# Substitutions in a minibinder against a bacterial DUF6922 domain-containing protein

The target was a bacterial DUF6922 domain-containing protein: MKSKIPENIAPCFWSYNIEDIDLKKDKEMVITRILNYGSPERIKWLYSVYAEDDVKDVVLNPGRGKWFKKVLNFWETMLKIEIPKSKKEKAIFRLDPF

Starting binder: VSEELFRRLNELVEEYAPGQKNYALFETVIYVVLHYMKKNGLSEDEAEEMVKDKLEKLVKRFEEADEEEEEQ

Predicted starting complex, target first:
Amino acid sequence: MKSKIPENIAPCFWSYNIEDIDLKKDKEMVITRILNYGSPERIKWLYSVYAEDDVKDVVLNPGRGKWFKKVLNFWETMLKIEIPKSKKEKAIFRLDPF
Amino acid sequence: VSEELFRRLNELVEEYAPGQKNYALFETVIYVVLHYMKKNGLSEDEAEEMVKDKLEKLVKRFEEADEEEEEQ
Repeated sequence: MKSKIPENIAPCFWSYNIEDIDLKKDKEMVITRILNYGSPERIKWLYSVYAEDDVKDVVLNPGRGKWFKKVLNFWETMLKIEIPKSKKEKAIFRLDPF
Repeated sequence: VSEELFRRLNELVEEYAPGQKNYALFETVIYVVLHYMKKNGLSEDEAEEMVKDKLEKLVKRFEEADEEEEEQ
């Protein structure tokens, strides 16, 4: 699915060429970035694009070194899921001040 | 969503948001629960109870995380 990324969302993808982001092909990356760098408005947009099951699936299989500790704990609580400790520890960004 | 519900949810977030470093995450609780309410047909009272439950759990988890870091 191709869709324009709103102006207030684009800052979450500072390391990407925004025109090359494909919301279907890059689903894992998009969800990960928004959940980690999101705001209430950005989260609202995310749920307008993806189903809750898609969001849960990404959080259950968190990318290595891609997550802030408190953010990952937050979404674990909000989504009523439990990430295995070994996966969670590998997913946490080591320089995370959270 | 009624204006009264939104006011009460914001009051809960301020009560449970321990300082500004967590405020954006705790404020996000409102929008996630309201999304869930709309999708699943929850009443406004059910949504308020869910926000309170989530905030209580998050405070405990963040306190536990902070204690673990202090032990290092």

All structures and binding effects here were computed, and none was measured in a laboratory.

## 1. E27D, F62Y, D66P

With E27D, F62Y and D66P, the binder was predicted to hold the target less firmly. Neither it nor the starting binder had a reliable binding pose, so contacts could not explain the difference. The start remained the parent sequence, the best design so far.

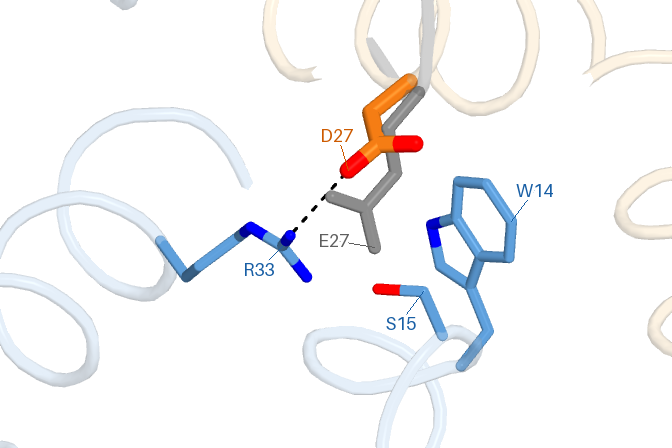
E27D near target Trp14, Ser15 and Arg33, with the old binder overlaid on the new pose (old side chain gray, new orange, target blue). Each close-up shows one of several predicted models, with close polar atoms joined by dashes; the description keeps to bonds found in a majority of the models.

## 2. T28L

All told, the T28L variant was predicted to bind far more strongly. A well-defined pose emerged, with Leu28 in the binder's second helix resting against target Ser39, Pro40, Ile43 and Phe74. Leucine is longer than threonine and lacks its hydroxyl, so it probably filled this largely nonpolar patch better. This became the parent sequence.

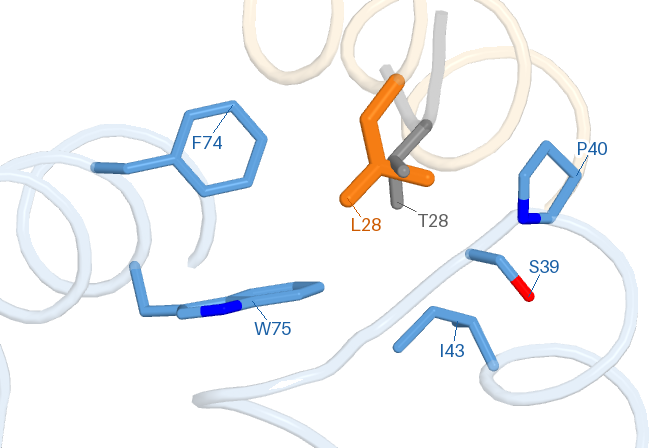
T28L with target Ser39, Pro40, Ile43, Phe74 and Trp75.

## 3. K21L, L25Q, F62W

After K21L, L25Q and F62W, the binder showed a large loss in predicted affinity, and its pose became uncertain. Binder Leu25 had touched target Phe74, and binder Phe62 target Lys70, while loop residue Lys21 had no stable partner. Added polarity at 25 or bulk at 62 may have disturbed the fit. The parent sequence stayed.

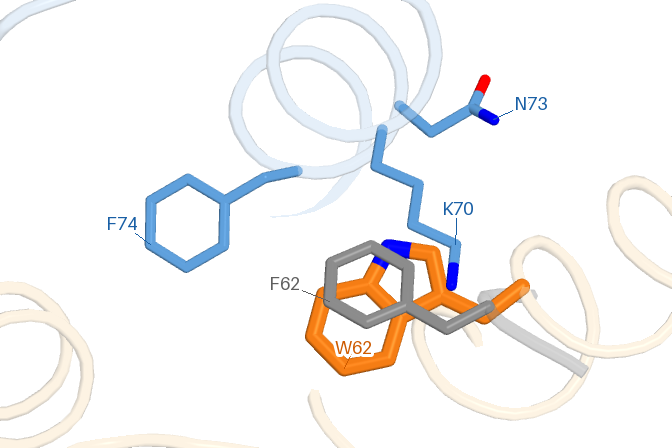
F62W with target Lys70, Asn73 and Phe74.

## 4. V29I, V32A, F62H

The V29I, V32A, F62H variant's modelled binding fell far below the parent sequence's, and it was dropped. Binder Val29 had contacted target Phe74 and Met78, and binder Val32 target Trp75 and Met78. Resizing both valines while making position 62 more polar left no dependable pose, with no single culprit identifiable.

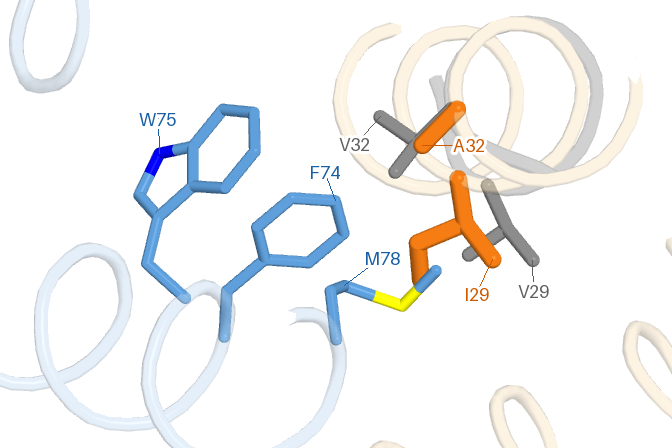
V32A and V29I overlaid on the earlier pose, with target Phe74, Trp75 and Met78.

## 5. H35R, K57N, R61Y

With H35R, K57N and R61Y, the binder was expected to hold the target far less firmly. Binder His35 had leaned on target Tyr47, and binder Lys57 on target Thr77. Arg61, in the binder's third helix, had formed a salt bridge to target Glu76 and a hydrogen bond to Thr77. Tyrosine cannot replace that charge, one possible reason no clear pose remained. None was kept.

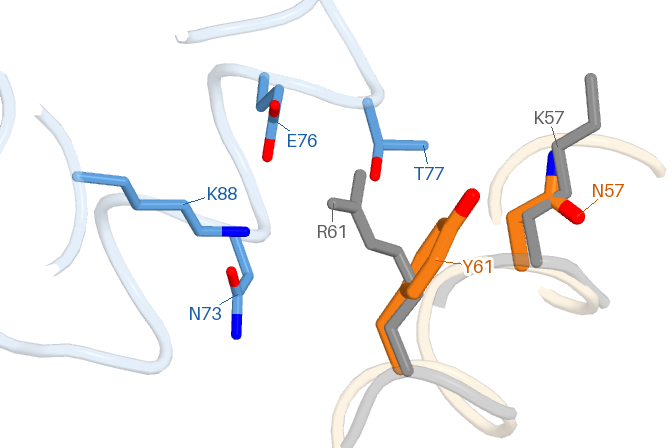
R61Y and K57N overlaid on the earlier pose, with target Asn73, Glu76, Thr77 and Lys88.

## 6. N22D, Y31P

Overall, the N22D, Y31P variant was predicted to bind more strongly. In the binder's loop, Asn22 had only grazed target Lys70, whereas the negative Asp22 formed a salt bridge with it. Binder Pro31 kept tyrosine's contact with target Pro40 and added Ile43. Binder Leu25 also reached target Lys70 and Val71, and binder Glu27 met target Pro40.

Proline often strains a helix, but its compact ring may have allowed a closer approach. Either substitution could have supplied the gain, and both entered the parent sequence.

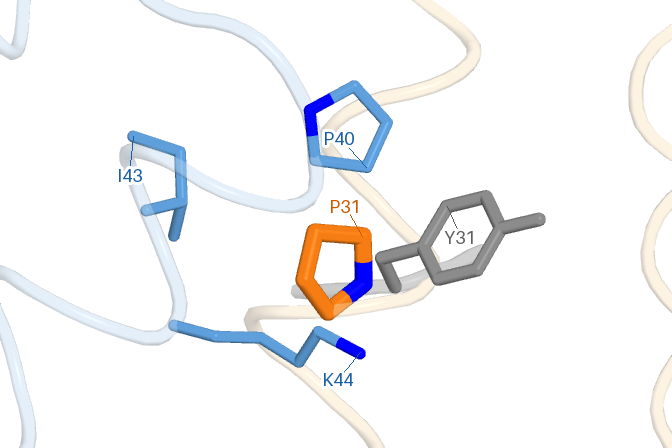
Y31P with target Pro40, Ile43 and Lys44.

## 7. E69Q

After E69Q, predicted affinity was about level with the parent sequence's. Neutralizing binder Glu69 removed its salt bridge to target Lys69, while binder Lys54 gained a hydrogen bond to the target's Met78 backbone. The bridge was probably worth little, or its loss was offset. Glu69 stayed.

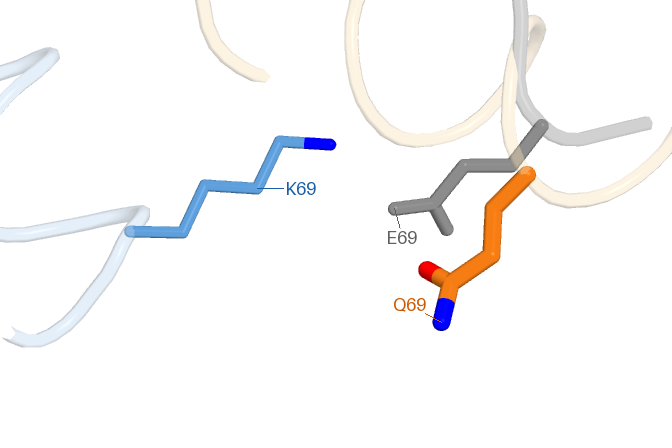
E69Q with target Lys69.

## 8. F26Q, V29I, P31Q

The F26Q, V29I, P31Q variant greatly underperformed the parent sequence in modelled binding and had no trustworthy pose. Binder Val29 and Pro31 had both met nonpolar target side chains, where extra bulk or polarity may have fitted poorly. Binder Phe26 had no persistent target contact, but might have supported the fold. All were discarded.

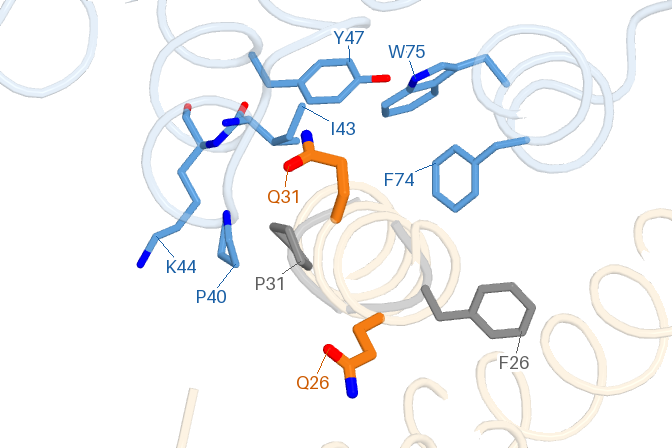
P31Q and F26Q overlaid on the earlier pose, with target Pro40, Ile43, Lys44, Tyr47, Phe74 and Trp75.

## 9. V32E

With V32E, the binder was predicted to hold the target less firmly. Glu32 retained valine's contacts with target Trp75 and Met78 and added a hydrogen bond to Tyr47. However, it put a negative charge beside nonpolar groups and near target Glu52, and binder Arg61 lost its hydrogen bond to the target's Asn73 backbone. Those costs apparently outweighed the new bond, so valine stayed.

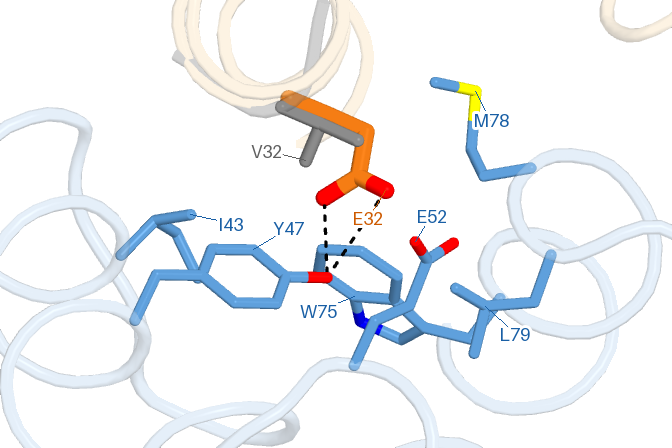
V32E with target Ile43, Tyr47, Glu52, Trp75, Met78 and Leu79.

## 10. L25Y, V32I, R61Y

Taken together, L25Y, V32I and R61Y gave much weaker predicted binding and an unresolved pose. Two binder side chains grew, one against target Lys70, Val71 and Phe74, the other against Trp75 and Met78. The charge pairing with target Glu76 also went. Crowding or the missing charge could have been responsible, and the parent sequence stood.

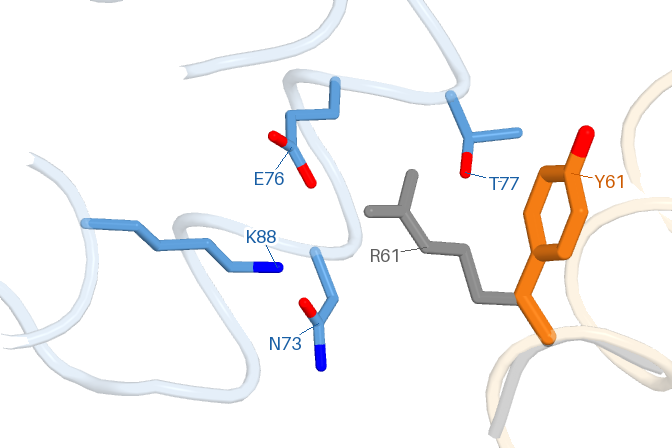
R61Y overlaid on the earlier pose, with target Asn73, Glu76, Thr77 and Lys88.

## 11. D22F

After D22F, the binder suffered a large loss in computed affinity. Phe22 still touched target Lys70 but could not form a salt bridge, and relieving the like-charge approach of binder Lys21 to that lysine did not compensate. This lone substitution suggested that the negative charge mattered, and Asp22 was retained.

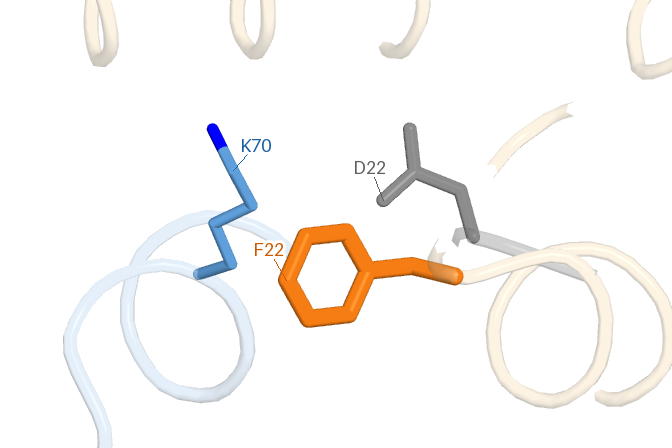
D22F with target Lys70.

## 12. K54I

The K54I variant's predicted binding roughly paralleled the parent sequence's. Isoleucine preserved the contact with target Met78 and removed a positive charge near target Lys80. Binder Val32 also reached target Tyr47, and binder His35 hydrogen-bonded to target Glu52. These apparent advantages brought no clear gain, so Lys54 remained.

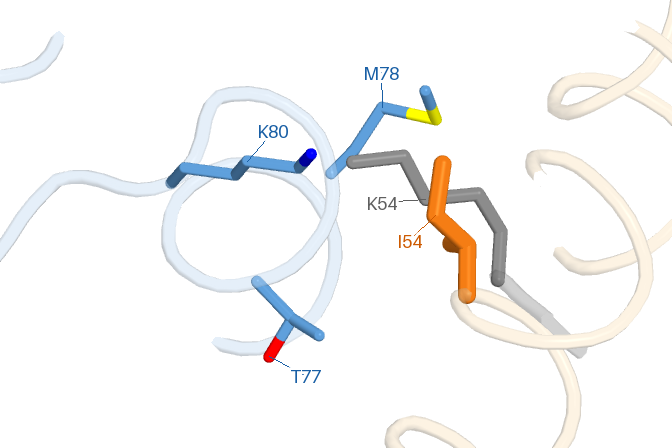
K54I with target Thr77, Met78 and Lys80.

## 13. Y36R, R61K, E71Q

With Y36R, R61K and E71Q, the binder was predicted to hold the target more firmly. Binder Tyr36 had lacked a stable partner, but Arg36 formed a salt bridge to target Glu52 and a hydrogen bond to the Met78 backbone. Binder Lys61 kept the bridge to target Glu76 while giving up arginine's hydrogen bonds to Asn73 and Thr77. Binder position 71 made no lasting contact either way.

Arg36 was the most plausible contributor, though it was not tested alone. All three joined the parent sequence.

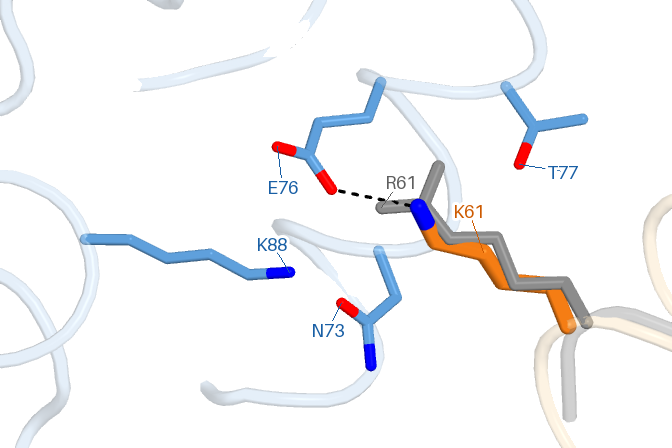
R61K with target Asn73, Glu76, Thr77 and Lys88.

## 14. L25Q, L28A

On balance, the L25Q, L28A variant was expected to bind more weakly. Binder Gln25 lost touch with target Lys70. Binder Ala28 reached only target Phe74, where leucine had also covered Gly38, Ser39, Pro40 and Ile43. New salt bridges from binder Asp66 and Glu68 to target Lys70 and Lys69, respectively, apparently could not replace that packing. Both leucines stayed.

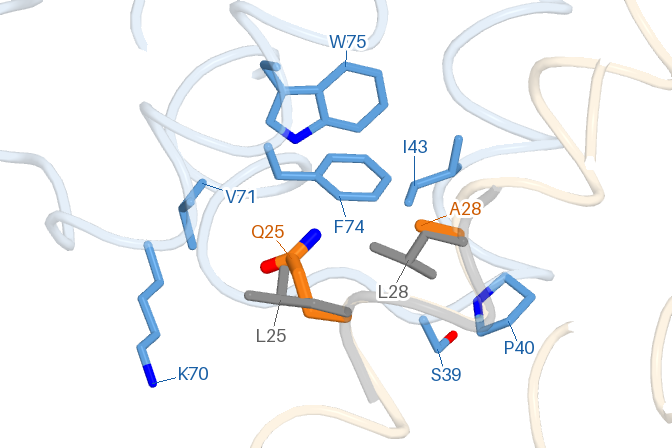
L28A and L25Q with target Ser39, Pro40, Ile43, Lys70, Val71, Phe74 and Trp75.

## 15. F26G, F62I

After F26G and F62I, predicted affinity dropped sharply and no convincing pose remained. Binder Phe62 had lain against target Lys70, Asn73 and Phe74, a surface that isoleucine might cover poorly. Binder Phe26 had only brushed target Phe74, but glycine could have loosened the second helix. Neither was adopted.

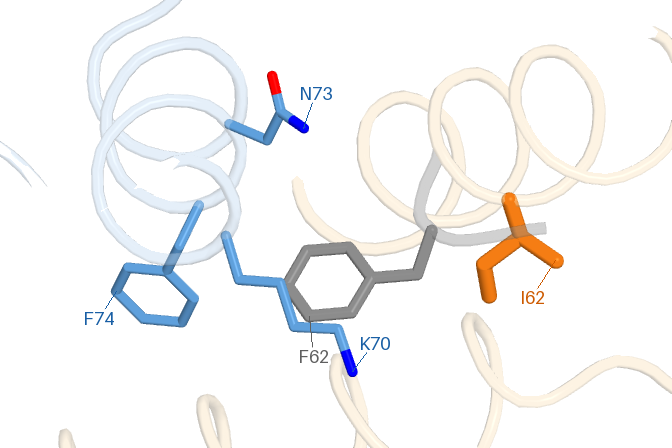
F62I overlaid on the earlier pose, with target Lys70, Asn73 and Phe74.

## 16. L25F, E27N, L58K

The L25F, E27N, L58K variant fell far short of the parent sequence in modelled binding, and its pose was unreliable. It put a charge where binder Leu58 had met target Phe74 and Thr77, enlarged binder Leu25 beside that same phenylalanine, and shortened binder Glu27 beside target Pro40. Any of these might have spoiled the packing, and none was kept.

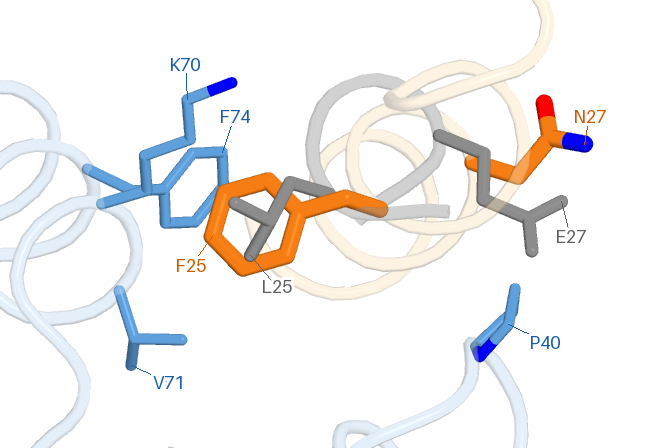
L25F and E27N overlaid on the earlier pose, with target Pro40, Lys70, Val71 and Phe74.

## 17. L28K, E68D

With L28K and E68D, the binder was predicted to grip the target less firmly. Binder Lys28 still touched target Ile43 and Phe74 and hydrogen-bonded to the Gly38 backbone, but lost Ser39 and Pro40. Since binder position 68 had no regular partner before or after, a charge in leucine's nonpolar site was the likelier cause. The parent sequence was unchanged.

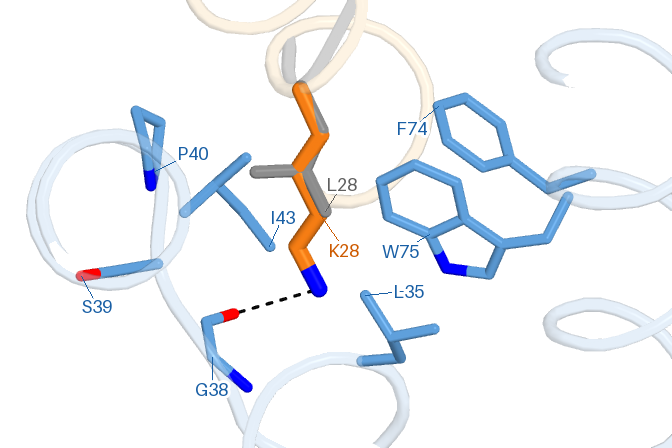
L28K with target Leu35, Gly38, Ser39, Pro40, Ile43, Phe74 and Trp75.

## 18. E27S, E69Q

All told, the E27S, E69Q variant was predicted to bind more weakly and was set aside. Binder Ser27 hardly reached target Pro40, and binder Gln69 could not pair ionically with target Lys69. E69Q alone had been about neutral in an earlier parent sequence, which pointed tentatively to the shorter side chain at 27.

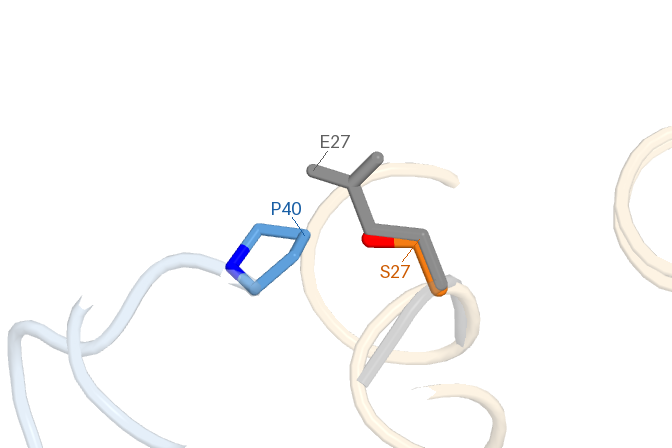
E27S with target Pro40.

## 19. L25V, R36K, F62M

After L25V, R36K and F62M, the binder showed a large loss in expected affinity. Binder Val25 kept target Phe74 but lost Lys70 and Val71, while binder Met62 kept target Lys70 but lost Asn73 and Phe74. Binder Lys36 preserved the bridge to target Glu52 without the hydrogen bond to Met78. The losses probably added up, and none of the substitutions was carried forward.

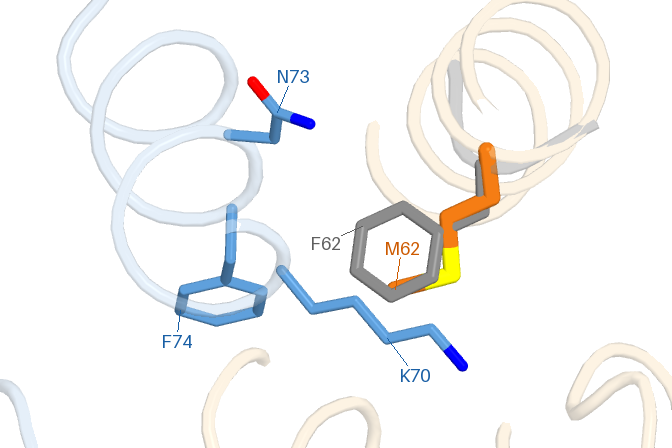
F62M with target Lys70, Asn73 and Phe74.

## What this target wants from a binder

The best design was variant 13, carrying N22D, T28L, Y31P, Y36R, R61K and E71Q. It had a confident modelled interface and far stronger predicted binding than the start.

Its sequence: VSEELFRRLNELVEEYAPGQKDYALFELVIPVVLHRMKKNGLSEDEAEEMVKDKLEKLVKKFEEADEEEEQQ

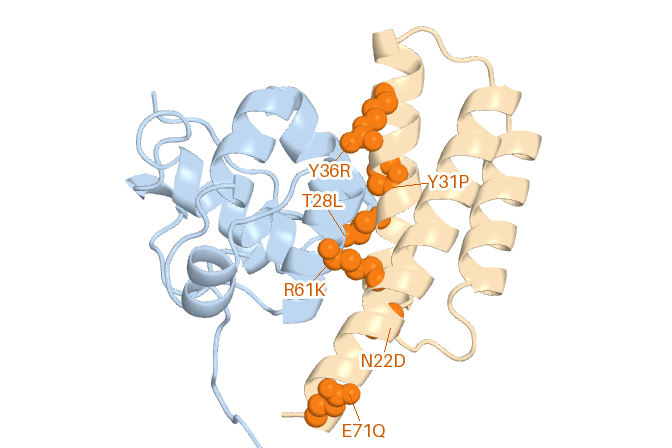
The final complex, with the target pale blue, the binder pale orange and side chains differing from the start as orange spheres.

The predictions favored a nonpolar center around target Phe74. The clearest requirement was binder Leu28, which also covered target Pro40 and Ile43. Binder Leu25, Val29, Leu58 and Phe62 surrounded the phenylalanine, Val32 met target Trp75 and Met78, and Glu27 and Pro31 rested on target Pro40. Most of these were changed only in combination, so their individual importance was less certain.

Around that center, the predictions favored complementary charges: binder Asp22 for target Lys70, Arg36 for target Glu52, and a positive side chain at 61 for target Glu76. Binder positions 54 and 69 each tolerated an uncharged replacement.

The predictions argued against charges at binder positions 28 and 32, even with a new hydrogen bond, and against losing the acid at 22. Variants that resized the central nonpolar side chains also fared poorly, so shape appeared to matter as well as hydrophobicity.